# Editing a minibinder against an HTH TetR-type domain-containing protein

A leucine on one helix of the target, an HTH TetR-type domain-containing protein, offers a nonpolar foothold in a stretch rich in glutamates. The starting design, a helical minibinder of 69 residues, lies across it. All structures here are modeled, so every effect on binding is a prediction rather than a measurement.

Target sequence: MGTTATQPSLWDRSRQAVVASIFDTAMRLFAEQGYEATTIAQIAKEAGISQRSLFRYFGTKEDIVCGEQEELGELLRATVEAQPAAATAWEALRAGFEVLMEAHGEPGKLLEITTLIFDTPPLRARYTQKRLRWQELVQPAVTARMPAGEGPLPQVRAAAVTATVFACVDAATEAWVRSGGSADLATLYDEALAAVRG

Starting binder: MTVKQMLAESILFRIKFRNKVRKFLYDMVKNHGEELADEILENDDLYIEFDRSHKRFIDTLERMKKALQ

That leucine is target Leu75, covered by binder Ile11, Leu12 and Ile15. Nearby, binder Leu7 and Ala8 rest on target Ala78, while binder Arg14, Lys16, Arg18 and Arg22 pair with target glutamates. Each mutant is made from the current lead, initially the starting design, and compared with it. All edits are to the binder.

## Mutant 1: position 12

Changing leucine 12 to tryptophan is strongly disfavored by the calculation. Leu12 nestles against target Leu75, Val99 and Ala103, whereas the mutant has no reliable placement on the target. Tryptophan is also hydrophobic, but its broad, rigid ring is probably too large for this patch.

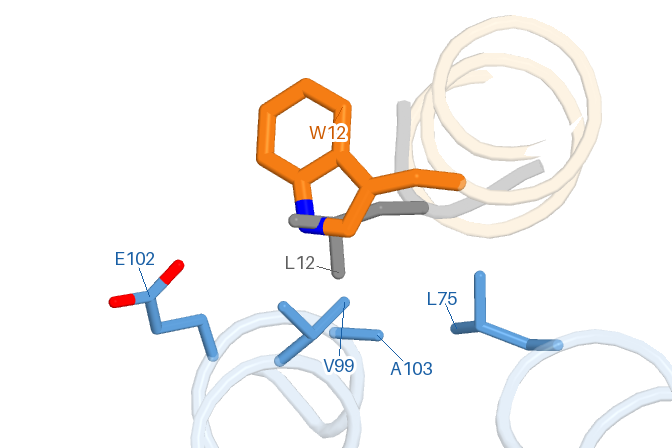
Leucine 12 to tryptophan, with the old side chain gray, the new one orange and target Leu75, Val99, Glu102 and Ala103 blue. Only one of the repeated predictions is pictured each time, with dashes for its possible hydrogen bonds; a bond that most other predictions lack is treated as absent in the text.

## Mutant 2: positions 12 and 38

The calculation heavily disfavors leucine 12 to lysine with aspartate 38 to glutamate. No convincing complex forms. Asp38 has no lasting target contact in the current lead, so the likelier cause is a charge placed on the nonpolar patch that Leu12 covers, though the edits are not separated.

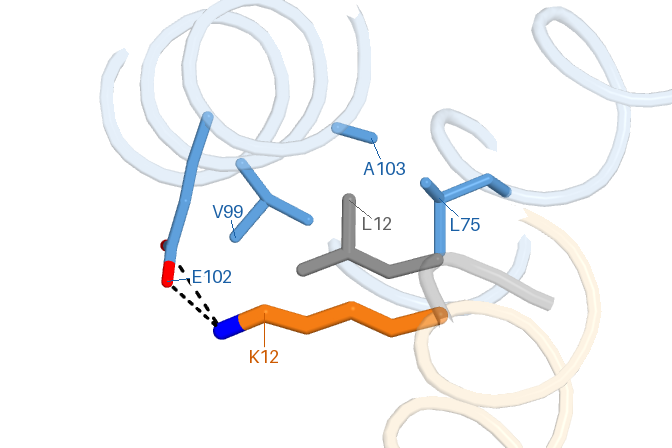
Leucine 12 to lysine, beside target Leu75, Val99, Glu102 and Ala103.

## Mutant 3: positions 31 and 54

Together, asparagine 31 to aspartate and histidine 54 to leucine are favored, and this mutant becomes the current lead. Neither position steadily touches the target before or after, so their contacts do not explain the gain. The binder does move: its Arg22 now reaches target Tyr57, its Asp38 meets target Ser53, and its Leu41 lies against target Ser53 and Arg56.

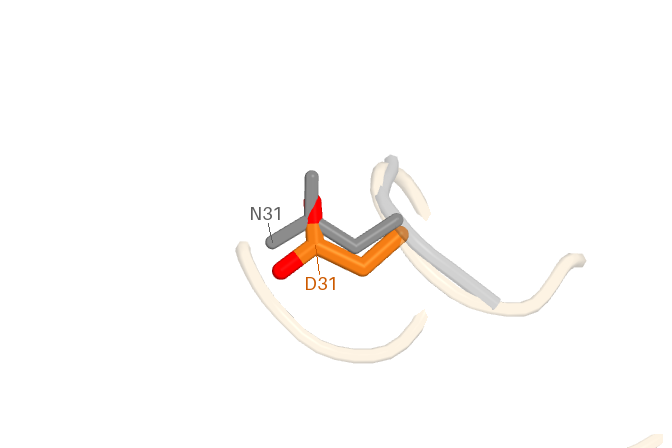
Asparagine 31 to aspartate, with the old binder overlaid on the new pose and no target residue near enough to draw.

## Mutant 4: positions 4 and 11

Lysine 4 to arginine with isoleucine 11 to leucine is disfavored. The binder shifts, yet position 4 still meets target Glu81 and Ala82, and position 11 still meets target Glu74 and Leu75. The unchanged partners leave the loss unexplained, although side-chain shape may matter even when charge and hydrophobicity are preserved.

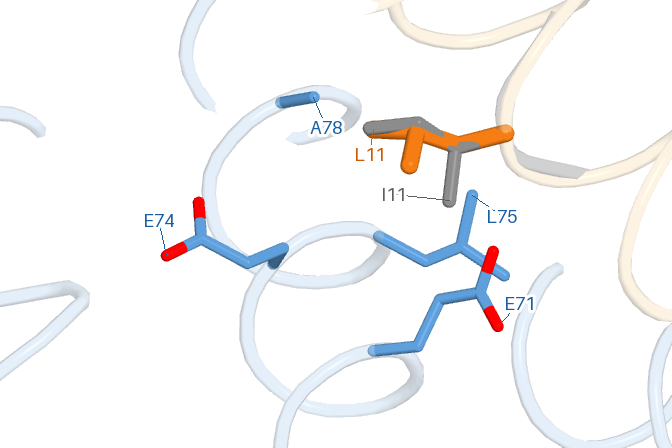
Isoleucine 11 to leucine, with the old binder overlaid on the new pose near target Glu71, Glu74, Leu75 and Ala78.

## Mutant 5: positions 22 and 25

Combining arginine 22 to tryptophan with leucine 25 to phenylalanine is sharply disfavored. Arg22 forms a salt bridge with target Glu68, leans on target Tyr57 and hydrogen-bonds to that tyrosine's backbone, while Leu25 only grazes Tyr57. The mutant cannot be placed with confidence, plausibly because aromatic bulk is no substitute for the arginine's charged, hydrogen-bonding tip.

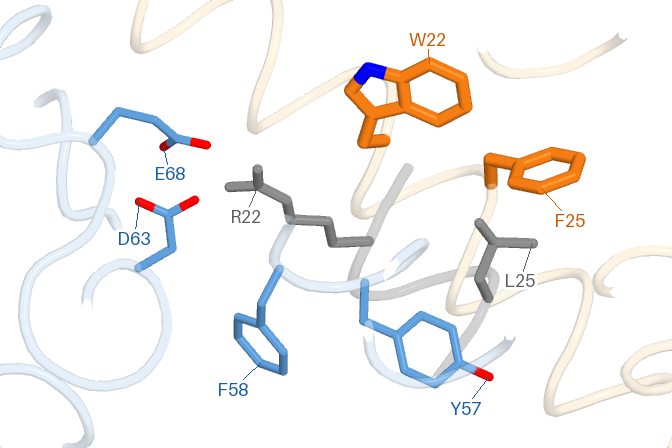
Arginine 22 to tryptophan and leucine 25 to phenylalanine, overlaid on the earlier pose by target Tyr57, Phe58, Asp63 and Glu68.

## Mutant 6: positions 8 and 25

Alanine 8 to leucine plus leucine 25 to isoleucine is disfavored by a wide margin. The model finds no dependable binding arrangement. Ala8 sits directly against target Ala78, and such small side chains let helices approach closely. Leucine may wedge them apart, though the edit at position 25, on the fringe of target Tyr57, could contribute.

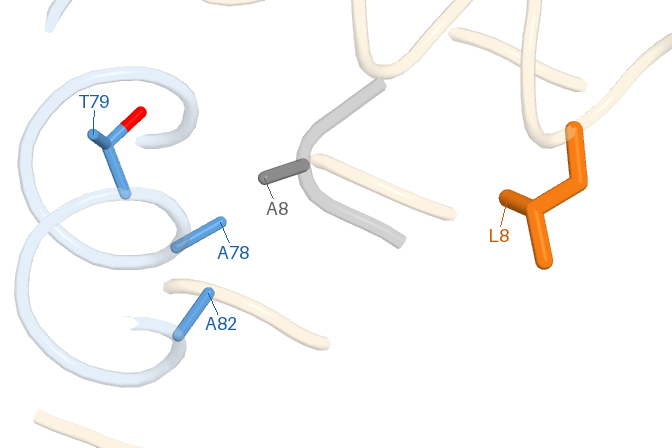
Alanine 8 to leucine, overlaid on the earlier pose by target Ala78, Thr79 and Ala82.

## Mutant 7: positions 14 and 31

The calculation is essentially indifferent to arginine 14 to lysine with aspartate 31 to asparagine, so the current lead stays. Lys14 keeps the salt bridge to target Glu71, suggesting that either positive side chain serves. Binder Val21 and Leu41 gain contact with target Tyr57, and binder Arg22 with target Phe58, to no net benefit. Restoring Asn31 without evident cost hints that Leu54 matters more in mutant 3, but the accompanying edit leaves this uncertain.

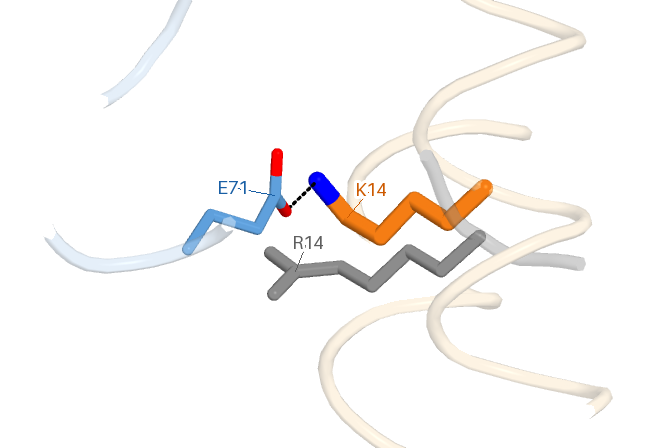
Arginine 14 to lysine, beside target Glu71.

## Mutant 8: position 7

On its own, leucine 7 to glutamine is strongly disfavored. Leu7 covers target Ala78, and with glutamine the binder has no well-defined position. An alanine methyl offers an amide no hydrogen-bonding partner, so the loss likely reflects a need for nonpolar packing here.

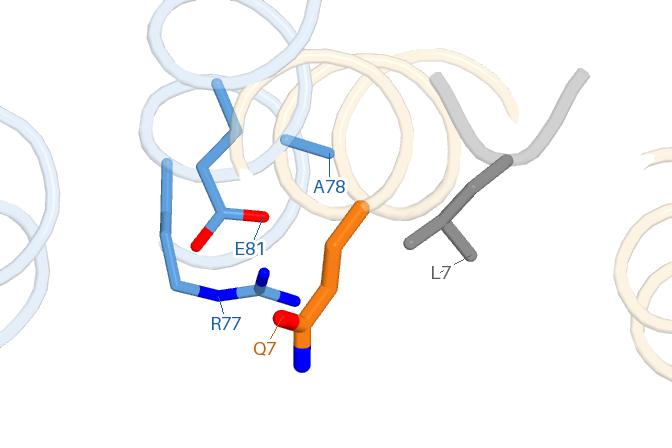
Leucine 7 to glutamine, overlaid on the earlier pose by target Arg77, Ala78 and Glu81.

## Mutant 9: positions 4 and 38

Pairing lysine 4 to glutamine with aspartate 38 to alanine is heavily disfavored. Gln4 still touches target Glu81 and Ala82 but brings no positive charge, and Ala38 gives up the hydrogen bond to target Ser53. As the binder shifts, its Arg22 and Leu41 leave target Tyr57 and Arg56, respectively. New contacts with target Gln16, Ala17 and Asp24 apparently do not compensate, and either edit could be responsible.

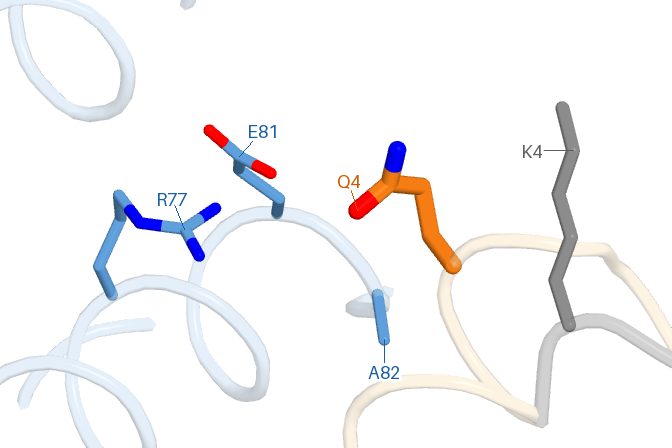
Lysine 4 to glutamine, with the old binder overlaid on the new pose near target Arg77, Glu81 and Ala82.

## Mutant 10: positions 8 and 41

The calculation strongly disfavors alanine 8 to leucine with leucine 41 to arginine. It yields no trustworthy complex. Leu41 lies against target Ser53 and Arg56, where an arginine could meet charge repulsion. Leu8 also appears in mutant 6, making crowding at target Ala78 a shared suspect, though neither mutant isolates it.

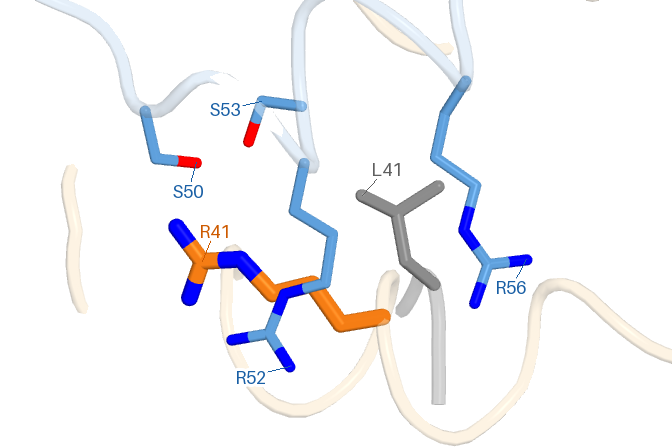
Leucine 41 to arginine, overlaid on the earlier pose by target Ser50, Arg52, Ser53 and Arg56.

## Mutant 11: position 22

Arginine 22 to phenylalanine is sharply disfavored, and the binder's placement becomes uncertain. A phenyl ring could in principle lie against target Tyr57, but it can neither hydrogen-bond to that backbone nor form a salt bridge with target Glu68. This single edit supports the inference that Arg22's polar interactions matter.

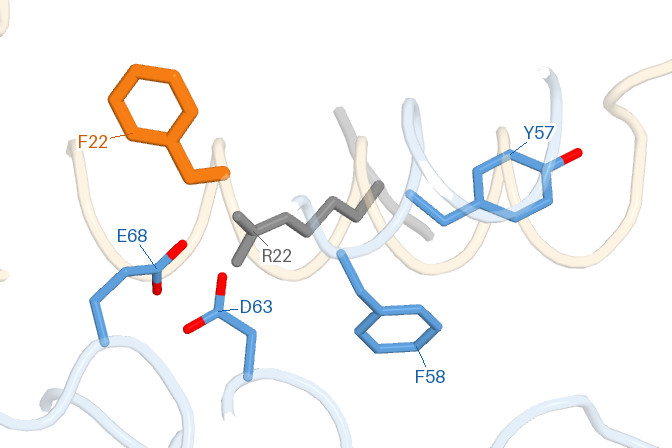
Arginine 22 to phenylalanine, overlaid on the earlier pose by target Tyr57, Phe58, Asp63 and Glu68.

## Mutant 12: positions 18 and 22

With arginine 18 to lysine and arginine 22 to threonine, the design is strongly disfavored. No credible docking emerges. Arg18 bridges target Glu68 and Glu71, which lysine may span less easily. Threonine is short and uncharged, so lost charge at position 22 would fit this result and both aromatic replacements.

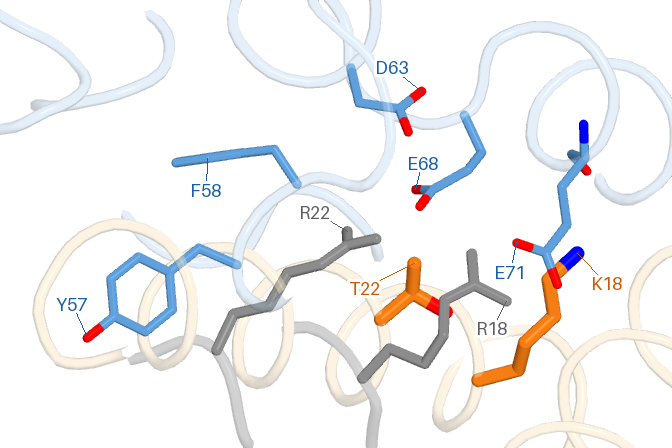
Arginine 22 to threonine and arginine 18 to lysine, overlaid on the earlier pose by target Tyr57, Phe58, Glu68 and Glu71.

## Mutant 13: positions 5 and 38

Glutamine 5 to glutamate alongside aspartate 38 to glutamate is heavily disfavored. In the current lead, Gln5 brushes target Ala82 and Asp38 hydrogen-bonds to target Ser53; the mutant has no reliable fit. Added negative charge may suit the acidic target helix poorly, or the longer Glu38 may misplace its carboxylate, but these light contacts hardly explain so large a loss.

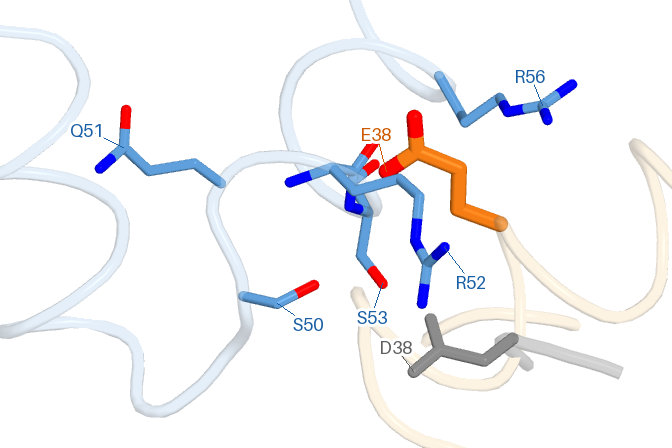
Aspartate 38 to glutamate, overlaid on the earlier pose by target Ser50, Gln51, Arg52, Ser53 and Arg56.

## Mutant 14: position 19

The calculation favors asparagine 19 to lysine, and the edit joins the current lead. Asn19's hydrogen bond to the backbone of target Ala103 gives way to packing against target His104. Binder Arg22 and Leu41 also gain contact with target Phe58 and Tyr57, respectively, as they do without benefit in mutant 7. The likelier advantage is lysine's longer reach, or its charge near an acidic surface.

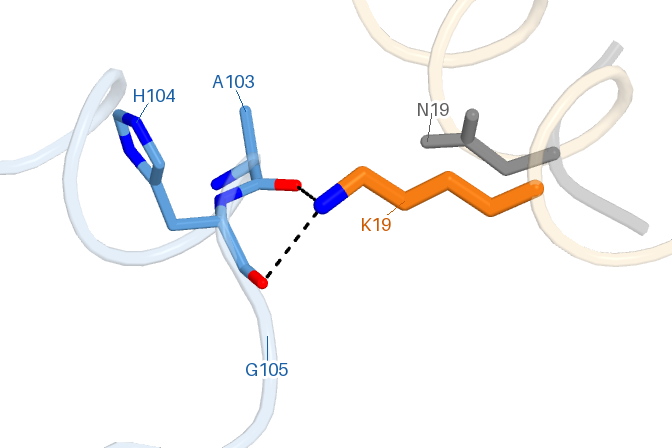
Asparagine 19 to lysine, beside target Ala103, His104 and Gly105.

## Mutant 15: positions 34 and 41

Glutamate 34 to threonine with leucine 41 to methionine comes out about even and is not kept. Glu34's packing on target Gly48 dwindles to a light touch on Ala47 and Gly48, and Met41 loses the leucine's contacts with target Ser53, Arg56 and Tyr57. The binder shifts, its Ile11 leaving target Glu74 and its Leu25 leaving Tyr57. In possible compensation, binder Lys19 pairs with target Glu68 and binder Tyr26 meets target Asp24.

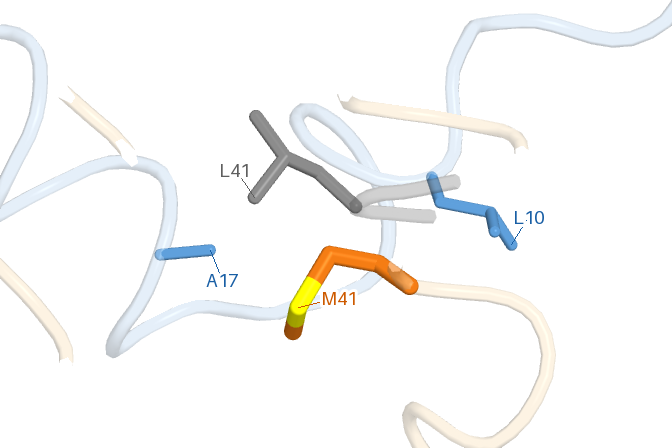
Leucine 41 to methionine, with the old binder overlaid on the new pose near target Leu10 and Ala17.

## Mutant 16: positions 43 and 67

Asparagine 43 to leucine with alanine 67 to lysine is strongly favored, and both edits enter the current lead. Neither position holds a steady target contact before or after. The binder nevertheless repositions: its Arg22 leaves target Phe58 and the Tyr57 backbone to hydrogen-bond with target Gln16 and lie against Gln16 and Val19, while its Ile11 leaves target Glu74.

The effect appears indirect. Leucine suits a helix better than asparagine, and lysine near the C-terminus can complement the helix dipole, but neither edit can be credited alone. Reaching Gln16 is unlikely to be the whole explanation, since mutant 9 does so too.

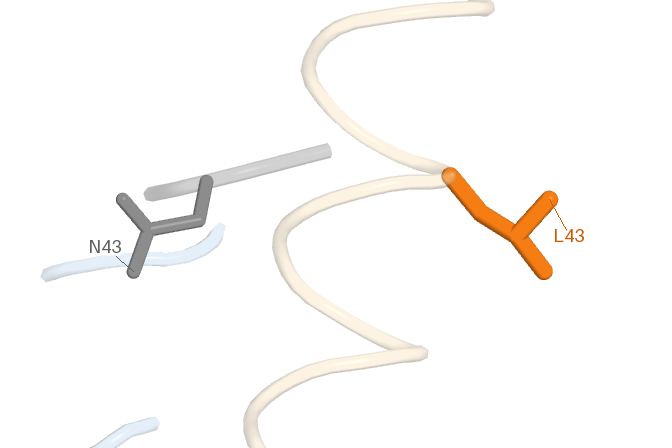
Asparagine 43 to leucine, with the old binder overlaid on the new pose and no target residue near enough to draw.

## Mutant 17: positions 30 and 40

Lysine 30 to valine with isoleucine 40 to glutamine is neither favored nor disfavored, leaving the current lead in place. Val30 rests on target Trp11 as Lys30 does, suggesting that this contact relies on hydrocarbon more than charge. Gln40 only skims target Leu10, which Ile40 packs against. Binder Val29 loses target Ala17, perhaps offset by relief of the like-charge approach between binder Glu62 and target Glu74.

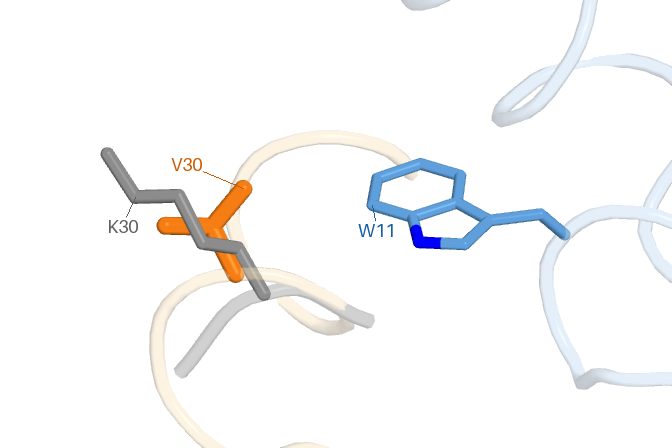
Lysine 30 to valine, beside target Trp11.

## The final design

Mutant 16 is the best overall, strongly favored over the start by the calculation. It carries asparagine 19 to lysine, asparagine 31 to aspartate, asparagine 43 to leucine, histidine 54 to leucine and alanine 67 to lysine. Its interface is confidently predicted, yet none of these edited residues is among its steady contacts.

Final binder: MTVKQMLAESILFRIKFRKKVRKFLYDMVKDHGEELADEILELDDLYIEFDRSLKRFIDTLERMKKKLQ

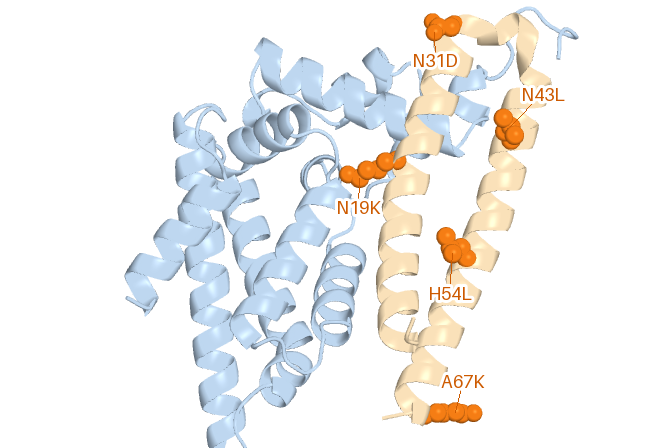
The final complex, with the target pale blue, the binder pale orange and side chains that differ from the start as orange spheres.

## What this target wants

The predictions favor a closely fitted nonpolar strip on the binder: Leu7 and, probably, a small residue at position 8 against target Ala78, with Ile11, Leu12 and Ile15 around target Leu75. They favor positive side chains alongside it, with Lys4 by target Glu81, Lys16 at target Glu102, and Arg18 and either arginine or lysine 14 at target Glu71. Arginine is preferred at position 22, although its replacements are all tested before it moves to target Gln16.

The final model also spreads binder Tyr26, Val29, Lys30, Ala37, Ile40 and Leu41 over target Leu10 and Trp11, while binder Asp44 hydrogen-bonds to target Ser14 and the neighboring backbone. This patch is less tested, with some apparent tolerance at positions 30 and 40.

The predictions argue against great bulk or charge at binder position 12, polarity at 7, loss of arginine at 22 and, less certainly, enlargement at 8. They favor preserving that core and seeking gains at its edge or away from the interface, where edits can change how the whole binder sits.